Client: The target is the flagellar motor switch protein FliM from Caulobacter vibrioides.

Target sequence: MADELDDQAAMAQWASENPPGGGEGVNEFGDFSGGMGGWDDGGGDGASERILNQDEIDSLLGFDLSGDGSDDRTGIRAIINSALVSYERLPMLEIVFDRLVRLMTTSLRNFTSDNVEVSLDNISSIRFGDYLNSIPLPAILAVFRAEELDNYGLLTVDSNLIYSIVDVLLGGRRGTAAMRIEGRPYTTIERVLVQRMIEVVLHDLKSAFEPLHPVSFSLDRLETNPRFAAIARPANAAILVKLRIDMEDRGGRIELLLPYATLEPIRKMLLQQFMGEKFGRDNIWEGHLATELWTTQMEVRAVLDEQQVPLSRVLNMQVGDTLMLNATPDSLVELRAGAIPLTRGRMGRRNHSIAVRAEAPLTPAAKKAVQKLK

Starting minibinder: SDEELEEIKQRVSELRDKIEQLKERLEEAGDPELLRKLFEEIWELLLEVWKLWIELLKLEEGDPEELDKLAEELLELEEEILKLFYEVEEMRGG

Co-folded model of the target and the binder:
């Protein structure tokens, strides 16, 4: 269960450590000082063990030549950059994408008139240049603008999904071959159909963000060559979201890439939604947090009476002394959570234990506190 | 088939009428809630245009000249709807 302090602390710690977010970078590369090795200049990229390869050794040499991207020896720049790329956990972004998946399942079922299920495979961090180099081709890359954020994102559709969508929309036949058509350019009709699917996804993305912060996503252009989809510098970190689209015997993958720079204007909202009433206008945030808080236990006290007494009387209190309470056996007891009065109740017995039965509705202060949790 | 083509033509005509009605309502709209409602209606019209275009593509028979003309009309309607879509989005502060 996330509370506002835990979420904020987790994000601050994660960001302050700034470790690599890619599993490849975490498992294969590390940043440590000392140690040198010149023996691993061509075969040292193995990820089989914790054994330092040549790339990790070169990073220990303190090759701090930032801005000299012409150094392509050993791959030391890739190791260092991988070690610096880490997933900044943005809990509200995960909620946004859970919402997106549900919206896309409905929208793509409507769009295709077919049984479609969308699932979230992974959210991670990656360097933009590494992402572009990793895209299996052929694919369609959609550059889109996040209008209120005044920046760009990338949406990649893999080849299997492209042909699955075309087949479903135009033929409707299941089990039709050509799920993998290598090497040929996409036809104009294929590109239009995929563009329309992308527009549906971007519309759903707008809807998924709306409870958090209204953001419009407009398609800027489609590319098939990753070199023309350079929306960020190669070293810039981005969030990568992998979505799987299942259509019975076919389907594919959509990948959504959001540079951290694109998300910067709303970073605080993504880190901490439930920080106070000033920020809490998000129905998804409120609903998710309310569910977690409803399962949280809290201390409730039953107060019979409160009195101010002289300190000397307290200090001289002995066993056998009587303290008169301003209450009778029939008096109602006040139930409190901390300083917030919840209700008043009557003492009694239930199952051999003392119990308090609520006799009044929740106080205005308690109702106000509950209202904030919705 | 001539029957299927005539049905598509009728639906295209109905779409054009709905677009004109939306344009009139948009000129009168100042209420944020009404703008949100118009935004959703415009989106649904766009989905309908896309559906009709796909239906037109699936026709195997018919006068090629009429099919091309209808396809062009659907593309024009799509362009008009997209302009309205972005216009409403801008009016809502997006």
């Amino acid at each position: 269960m996330a509370d506002e302090l835990d979420d904020q602390a987790a994000m601050a710690q994660w960001a302050s450590e700034n470790p690599p977010g890619g599993g490849e970078g975490v498992n294969e590369f590390g940043d440590f000082s000392g140690g040198m090795g010149g023996w691993d200049d061509g075969g040292g990229d193995g990820a089989s063990e914790r054994i330092l390869n040549q790339d990790e050794i070169d990073s220990l040499l303190g090759f701090d030549l930032s801005g000299d991207g012409s150094d392509d020896r050993t791959g030391i720049r890739a190791i260092i950059n991988s070690a610096l790329v880490s997933y900044e956990r943005l809990p509200m972004l995960e909620i946004v994408f859970d919402r997106l998946v549900r919206l896309m399942t409905t929208s793509l079922r409507n769009f295709t008139s077919d049984n479609v299920e969308v699932s979230l495979d992974n959210i991670s961090s990656i360097r933009f240049g590494d992402y572009l180099n990793s895209i299996p081709l052929p694919a369609i890359l959609a550059v889109f603008r996040a209008e209120e954020l005044d920046n760009y994102g990338l949406l990649t559709v893999d080849s299997n999904l492209i042909y699955s969508i075309v087949d479903v929309l135009l033929g409707g036949r299941r089990g039709t071959a050509a799920m993998r058509i290598e090497g040929r350019p996409y036809t104009t009709i294929e590109r239009v159909l995929v563009q329309r699917m992308i527009e549906v996804v971007l519309h759903d993305l707008k809807s998924a963000f709306e409870p958090l912060h209204p953001v419009s996503f407009s398609l800027d252009r489609l590319e098939t060559n990753p070199r023309f989809a350079a929306i960020a510098r190669p070293a810039n970190a981005a969030i990568l979201v992998k979505l799987r689209i299942d259509m019975e015997d076919r389907g594919g993958r959509i990948e959504l890439l959001l540079p951290y720079a694109t998300l910067e204007p709303i970073r605080k909202m993504l880190l901490q939604q439930f920080m106070g009433e000033k920020f809490g206008r998000d129905n998804i945030w409120e609903g998710h947090l309310a569910t977690e808080l409803w399962t949280t236990q809290m201390e409730v006290r039953a107060v019979l009476d409160e009195q101010q007494v002289p300190l000397s009387r307290v200090l001289n209190m002995q066993v056998g002394d009587t303290l008169m309470l301003n209450a009778t056996p029939d008096s109602l007891v006040e139930l409190r959570a901390g300083a917030i009065p919840l209700t008043r109740g009557r003492m009694g017995r239930r199952n051999h234990s003392i119990a308090v039965r609520a006799e009044a509705p929740l106080t205005p202060a308690a109702k106000k506190a509950v209202q904030k949790l919705k | 088939s001539d029957e299927e083509l005539e049905e598509i033509k009728q639906r295209v005509s109905e779409l054009r009428d709905k677009i004109e009605q939306l344009k009139e309502r948009l000129e009168e709209a100042g209420d944020p809630e009404l703008l949100r409602k118009l935004f959703e209606e415009i989106w649904e019209l766009l989905l309908e245009v896309w559906k009709l275009w796909i239906e037109l593509l699936k026709l195997e028979e018919g006068d090629p000249e009429e099919l091309d003309k209808l396809a062009e009309e659907l593309l024009e309607l799509e362009e008009e709807i997209l302009k309205l879509f972005y216009e409403v989005e801008e009016m809502r502060g997006g």

Consultant: None of these binders has been made or tested, so all structures and binding effects are predictions.

Client: Is the binder's G94N variant predicted to bind better than the start?

Consultant: No, it is predicted to be comparable. G94, in the loop at the binder's C-terminus, only grazes the target's E148 and S216. Asparagine also reaches the target's K206 and P214, but just as faintly. The starting design remains the incumbent, the best so far, on which each new mutation is made.

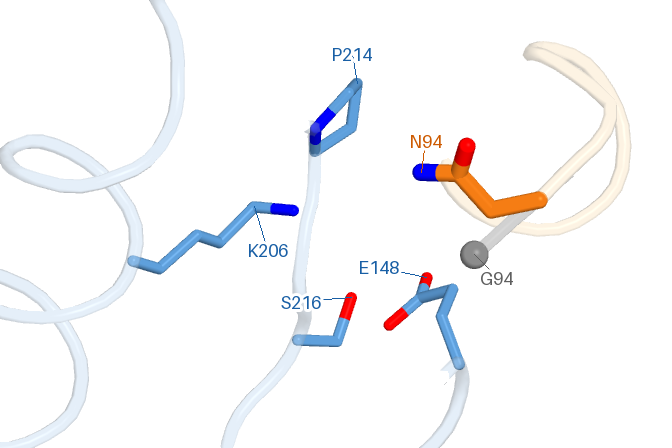
G94N near target residues E148, K206, P214 and S216, with the old side chain in gray, the new one in orange and the target's residues in blue. These views use one predicted model apiece and draw its polar contacts as dashes; the discussion ignores those that don't recur across predictions.

Client: I'm thinking about F39M for the binder. Worth it?

Consultant: Not for binding; no change is expected. F39, on the binder's second helix, rests against the target's H203 and K206, while methionine merely brushes K206. Either the ring contributes little, or new contacts elsewhere with the target's R174 make up for it. The incumbent stays.

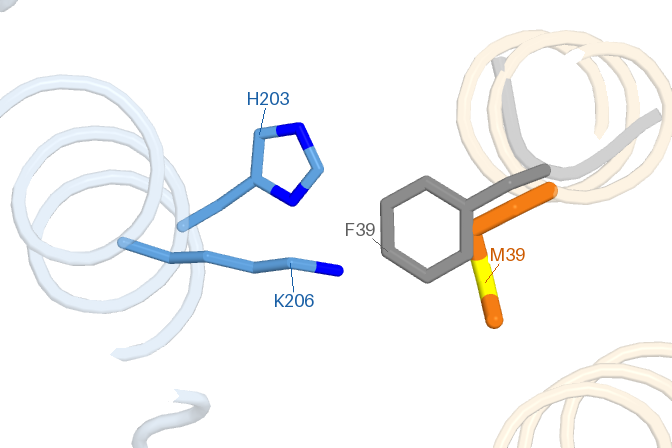
F39M with the target's H203 and K206.

Client: In what direction, if any, would G93K move binding to the target?

Consultant: Predicted binding stays put. G93, at the end of the binder's third helix, has no stable partner, and lysine gives it a salt bridge to the target's E148. An exposed charge pair may earn little, since both partners give up water and freedom to form it. The binder's L57 also loses contact with the target's L170. The mutation is dropped.

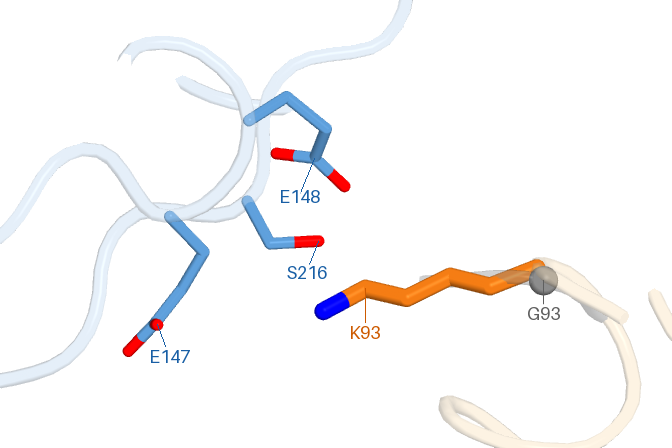
G93K near the target's E147, E148 and S216, with the old binder laid onto the new pose.

Client: Is the F39E variant predicted to be the better binder here?

Consultant: Yes, it is predicted to be better. The ring that lay against the target's H203 and K206 gives way to a carboxylate that pairs with K206. The binder's E89 now bridges to that lysine too, and its K51 settles against the target's N110 with a hydrogen bond. Since methionine makes no difference here, the likely lesson is that this spot rewards a complementary charge more than a greasy surface. F39E joins the incumbent.

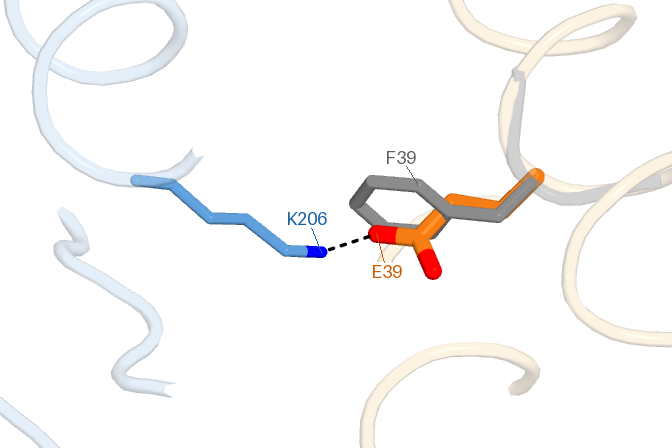
F39E and the target's K206, with the old binder superimposed on the new pose.

Client: Would G93N be worth adding to that?

Consultant: Not for binding, which is expected to hold level. Where glycine has no partner, asparagine forms a hydrogen bond to the target's E148, but that probably just replaces one with water. Meanwhile the binder's W50 loses its contact with the target's E199. The incumbent keeps F39E alone.

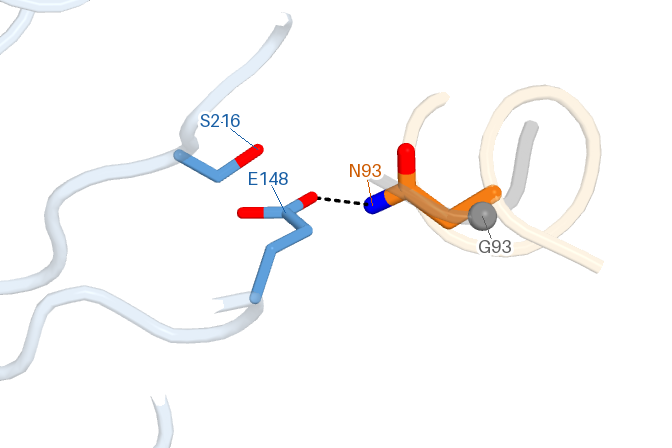
G93N beside the target's E148 and S216.

Client: Which way, if at all, would W50T move binding?

Consultant: Downward, and the predicted drop is large. W50, on the binder's second helix, lies across the target's R196 and E199, whose side chains offer carbon stretches for a broad ring to cover. The much smaller threonine reaches only R196. The pose shifts, and the binder's K51 parts from the target's N110, which suggests the tryptophan helps seat the whole helix. W50 stays.

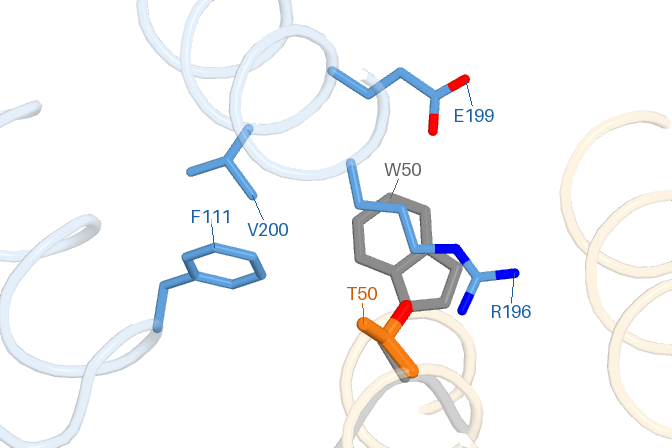
W50T among the target's F111, R196, E199 and V200.

Client: Is K51N predicted to improve on the incumbent?

Consultant: No, it is predicted to be slightly worse. The binder's K51, also on the second helix, leans on the target's N110 and hydrogen-bonds to it. Asparagine, presumably too short to span the gap, makes no lasting contact. The small penalty suggests a supporting role for the lysine, which is retained.

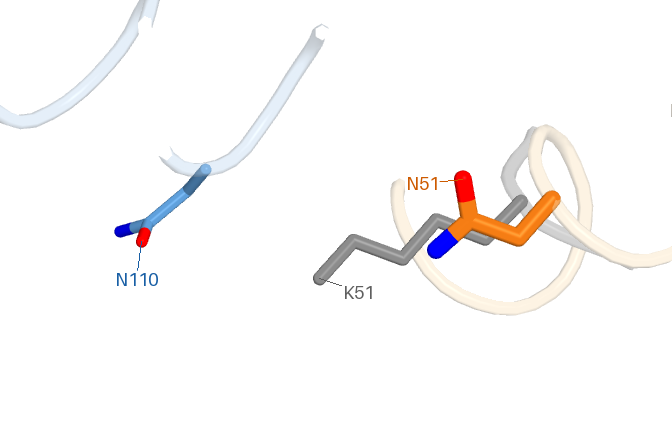
K51N and the target's N110.

Client: I'm considering G93R for this round. Is it worthwhile?

Consultant: Probably, yes. A gain in binding is predicted. Arginine fills the space glycine leaves empty, lying against the target's E147 and E148. Lysine's salt bridge and asparagine's hydrogen bond bring no gain here, so the benefit plausibly comes from the broader surface arginine covers. Elsewhere, the binder's W50 gains the target's F111 and V200, and its W53 gains the target's I189, although its K51 lets go of N110. The incumbent now carries F39E and G93R.

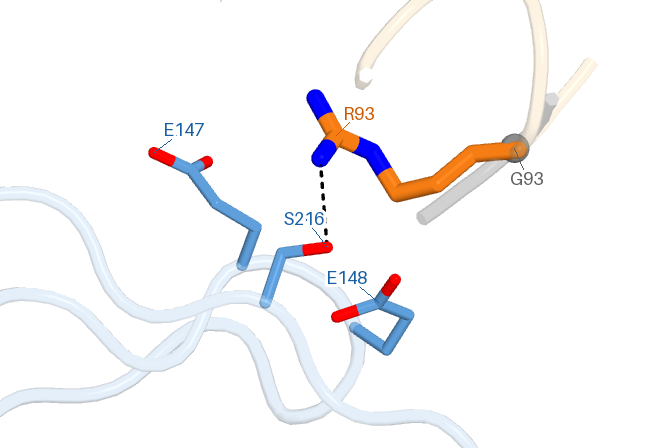
G93R with the target's E147, E148 and S216.

Client: In what direction, if any, would L82N take binding?

Consultant: Neither, according to the prediction. L82, on the binder's third helix, only skims the target's E199, and asparagine has no steady contact at all. There appears to be little to lose in removing this leucine, and the short amide adds nothing. The incumbent is unchanged.

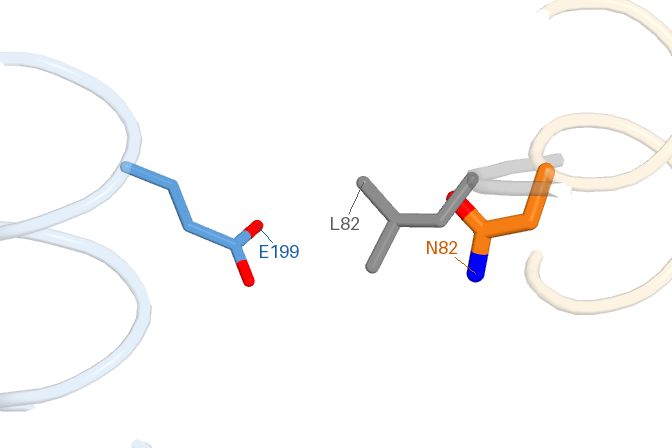
L82N near the target's E199.

Client: Is the W50Y variant predicted to be the stronger binder?

Consultant: No, it is predicted to be far worse. In the incumbent, W50 nestles among the target's F111, R196, E199 and V200. With tyrosine, the binder cannot be placed reliably on the target, so there are no new contacts to interpret. Taken with threonine, this suggests the site needs the size and shape of tryptophan's double ring, and that being aromatic is not enough. W50 is kept.

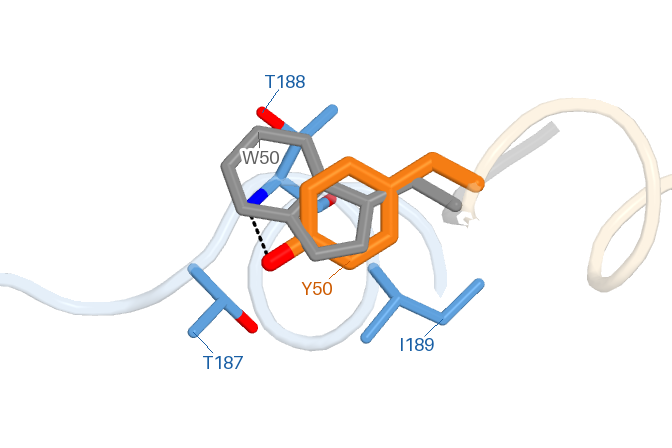
W50Y with the target's T187, T188 and I189, the old binder overlaid on the new pose.

Client: What about L82Q for the binder? Worth it?

Consultant: Not for binding; it is expected to be about the same. Glutamine is longer than asparagine, but like leucine it makes only glancing contact with the target's E199. New polar contacts appear farther along the binder's third helix, while its W50 loses much of its packing, and these shifts may offset each other. The mutation is not carried forward.

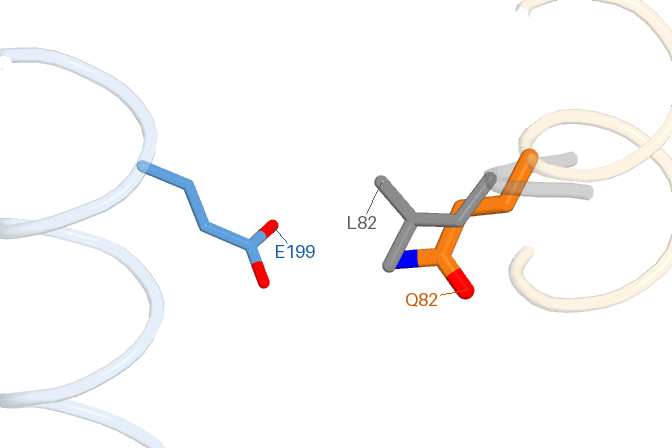
L82Q beside the target's E199.

Client: Where, if anywhere, would L82R move binding?

Consultant: Upward, by the prediction. Arginine turns leucine's marginal contact with the target's E199 into a salt bridge. Neither neutral amide helps, so positive charge with enough reach is the likely reason. The gain comes even though the binder's Y86 loses a hydrogen bond to E199 and its E78 ends up near that like charge. L82R joins F39E and G93R in the incumbent.

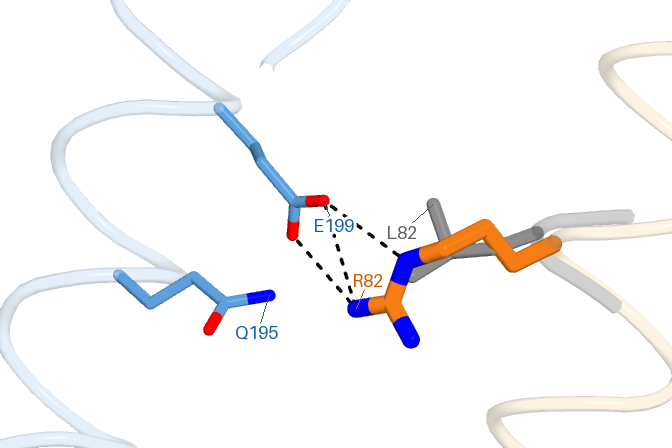
L82R with the target's Q195 and E199.

Client: Is I54Y predicted to make a better binder?

Consultant: No, a much worse one is predicted. I54, on the binder's second helix, sits against the target's hydrophobic L169 and L193. Tyrosine keeps both and adds the target's F111, but the binder's W50 loses the target's E199 and V200, and its W53 loses the target's I189. The bulkier ring may be prying its neighbors out of place, so extra contact at one position need not help the whole. I54 stays.

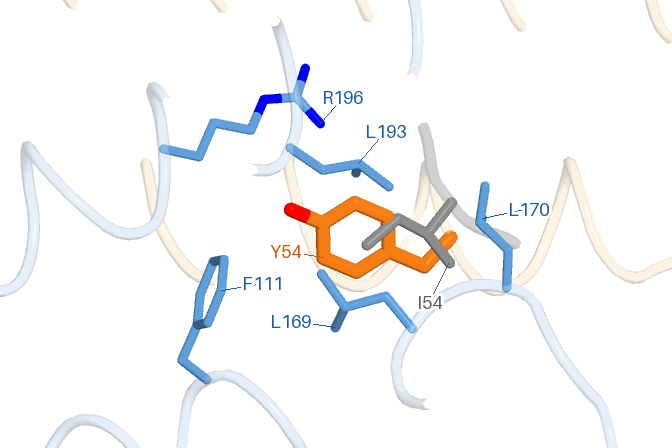
I54Y among the target's F111, L169, L170, L193 and R196.

Client: I'm thinking about R93Y. Is that worth making?

Consultant: Not for binding, as no real change is expected. Arginine lies against the target's E147 and E148, whereas tyrosine spreads over its E148, K206, P214 and S216. The binder's W50 and W53 lose some packing, and contacts form with the target's R173 and E210. That an uncharged ring does about as well fits the idea that position 93 rewards covered surface more than charge. The incumbent keeps R93.

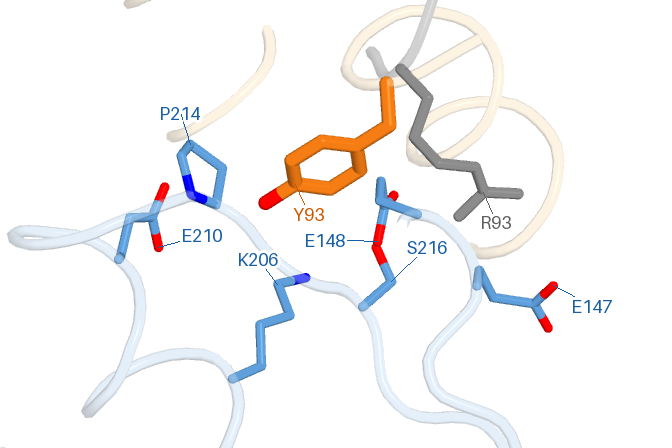
R93Y with the target's E147, E148, K206, E210, P214 and S216.

Client: Which design comes out best overall?

Consultant: The one combining F39E, L82R and G93R. It is predicted to bind far better than the start, and its interface is modelled with confidence.

Its sequence: SDEELEEIKQRVSELRDKIEQLKERLEEAGDPELLRKLEEEIWELLLEVWKLWIELLKLEEGDPEELDKLAEELLELEEEIRKLFYEVEEMRRG

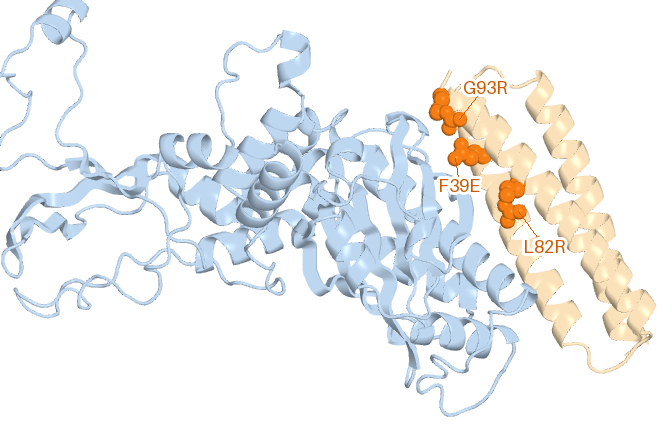
The whole final complex, with the target in pale blue, the binder in pale orange and the side chains that differ from the start as orange spheres.

Client: So what does this target want from a binder?

Consultant: The predictions favor a closely fitted hydrophobic face on the binder's second helix. That means tryptophan at 50, against the target's F111, R196, E199 and V200, and a compact aliphatic residue such as isoleucine at 54, against its L169 and L193. The binder's W43, W53, L57 and K58 extend that face, though no round probes them directly. Lysine at 51, reaching the target's N110, seems to help a little.

Around that core, they favor matched charges: glutamate at binder position 39 for the target's K206, and arginine at 82 for its E199. The binder's E78 and E89 add salt bridges to the target's R196 and K206. Binder position 93 does best with a large side chain, arginine or tyrosine, that lies across the surface around the target's E148.

Above all, they argue against replacing the binder's W50 with something smaller, even tyrosine, or crowding position 54 with a ring. Neutral amides at 82, or a lone salt bridge or hydrogen bond at 93, leave predicted binding where it is.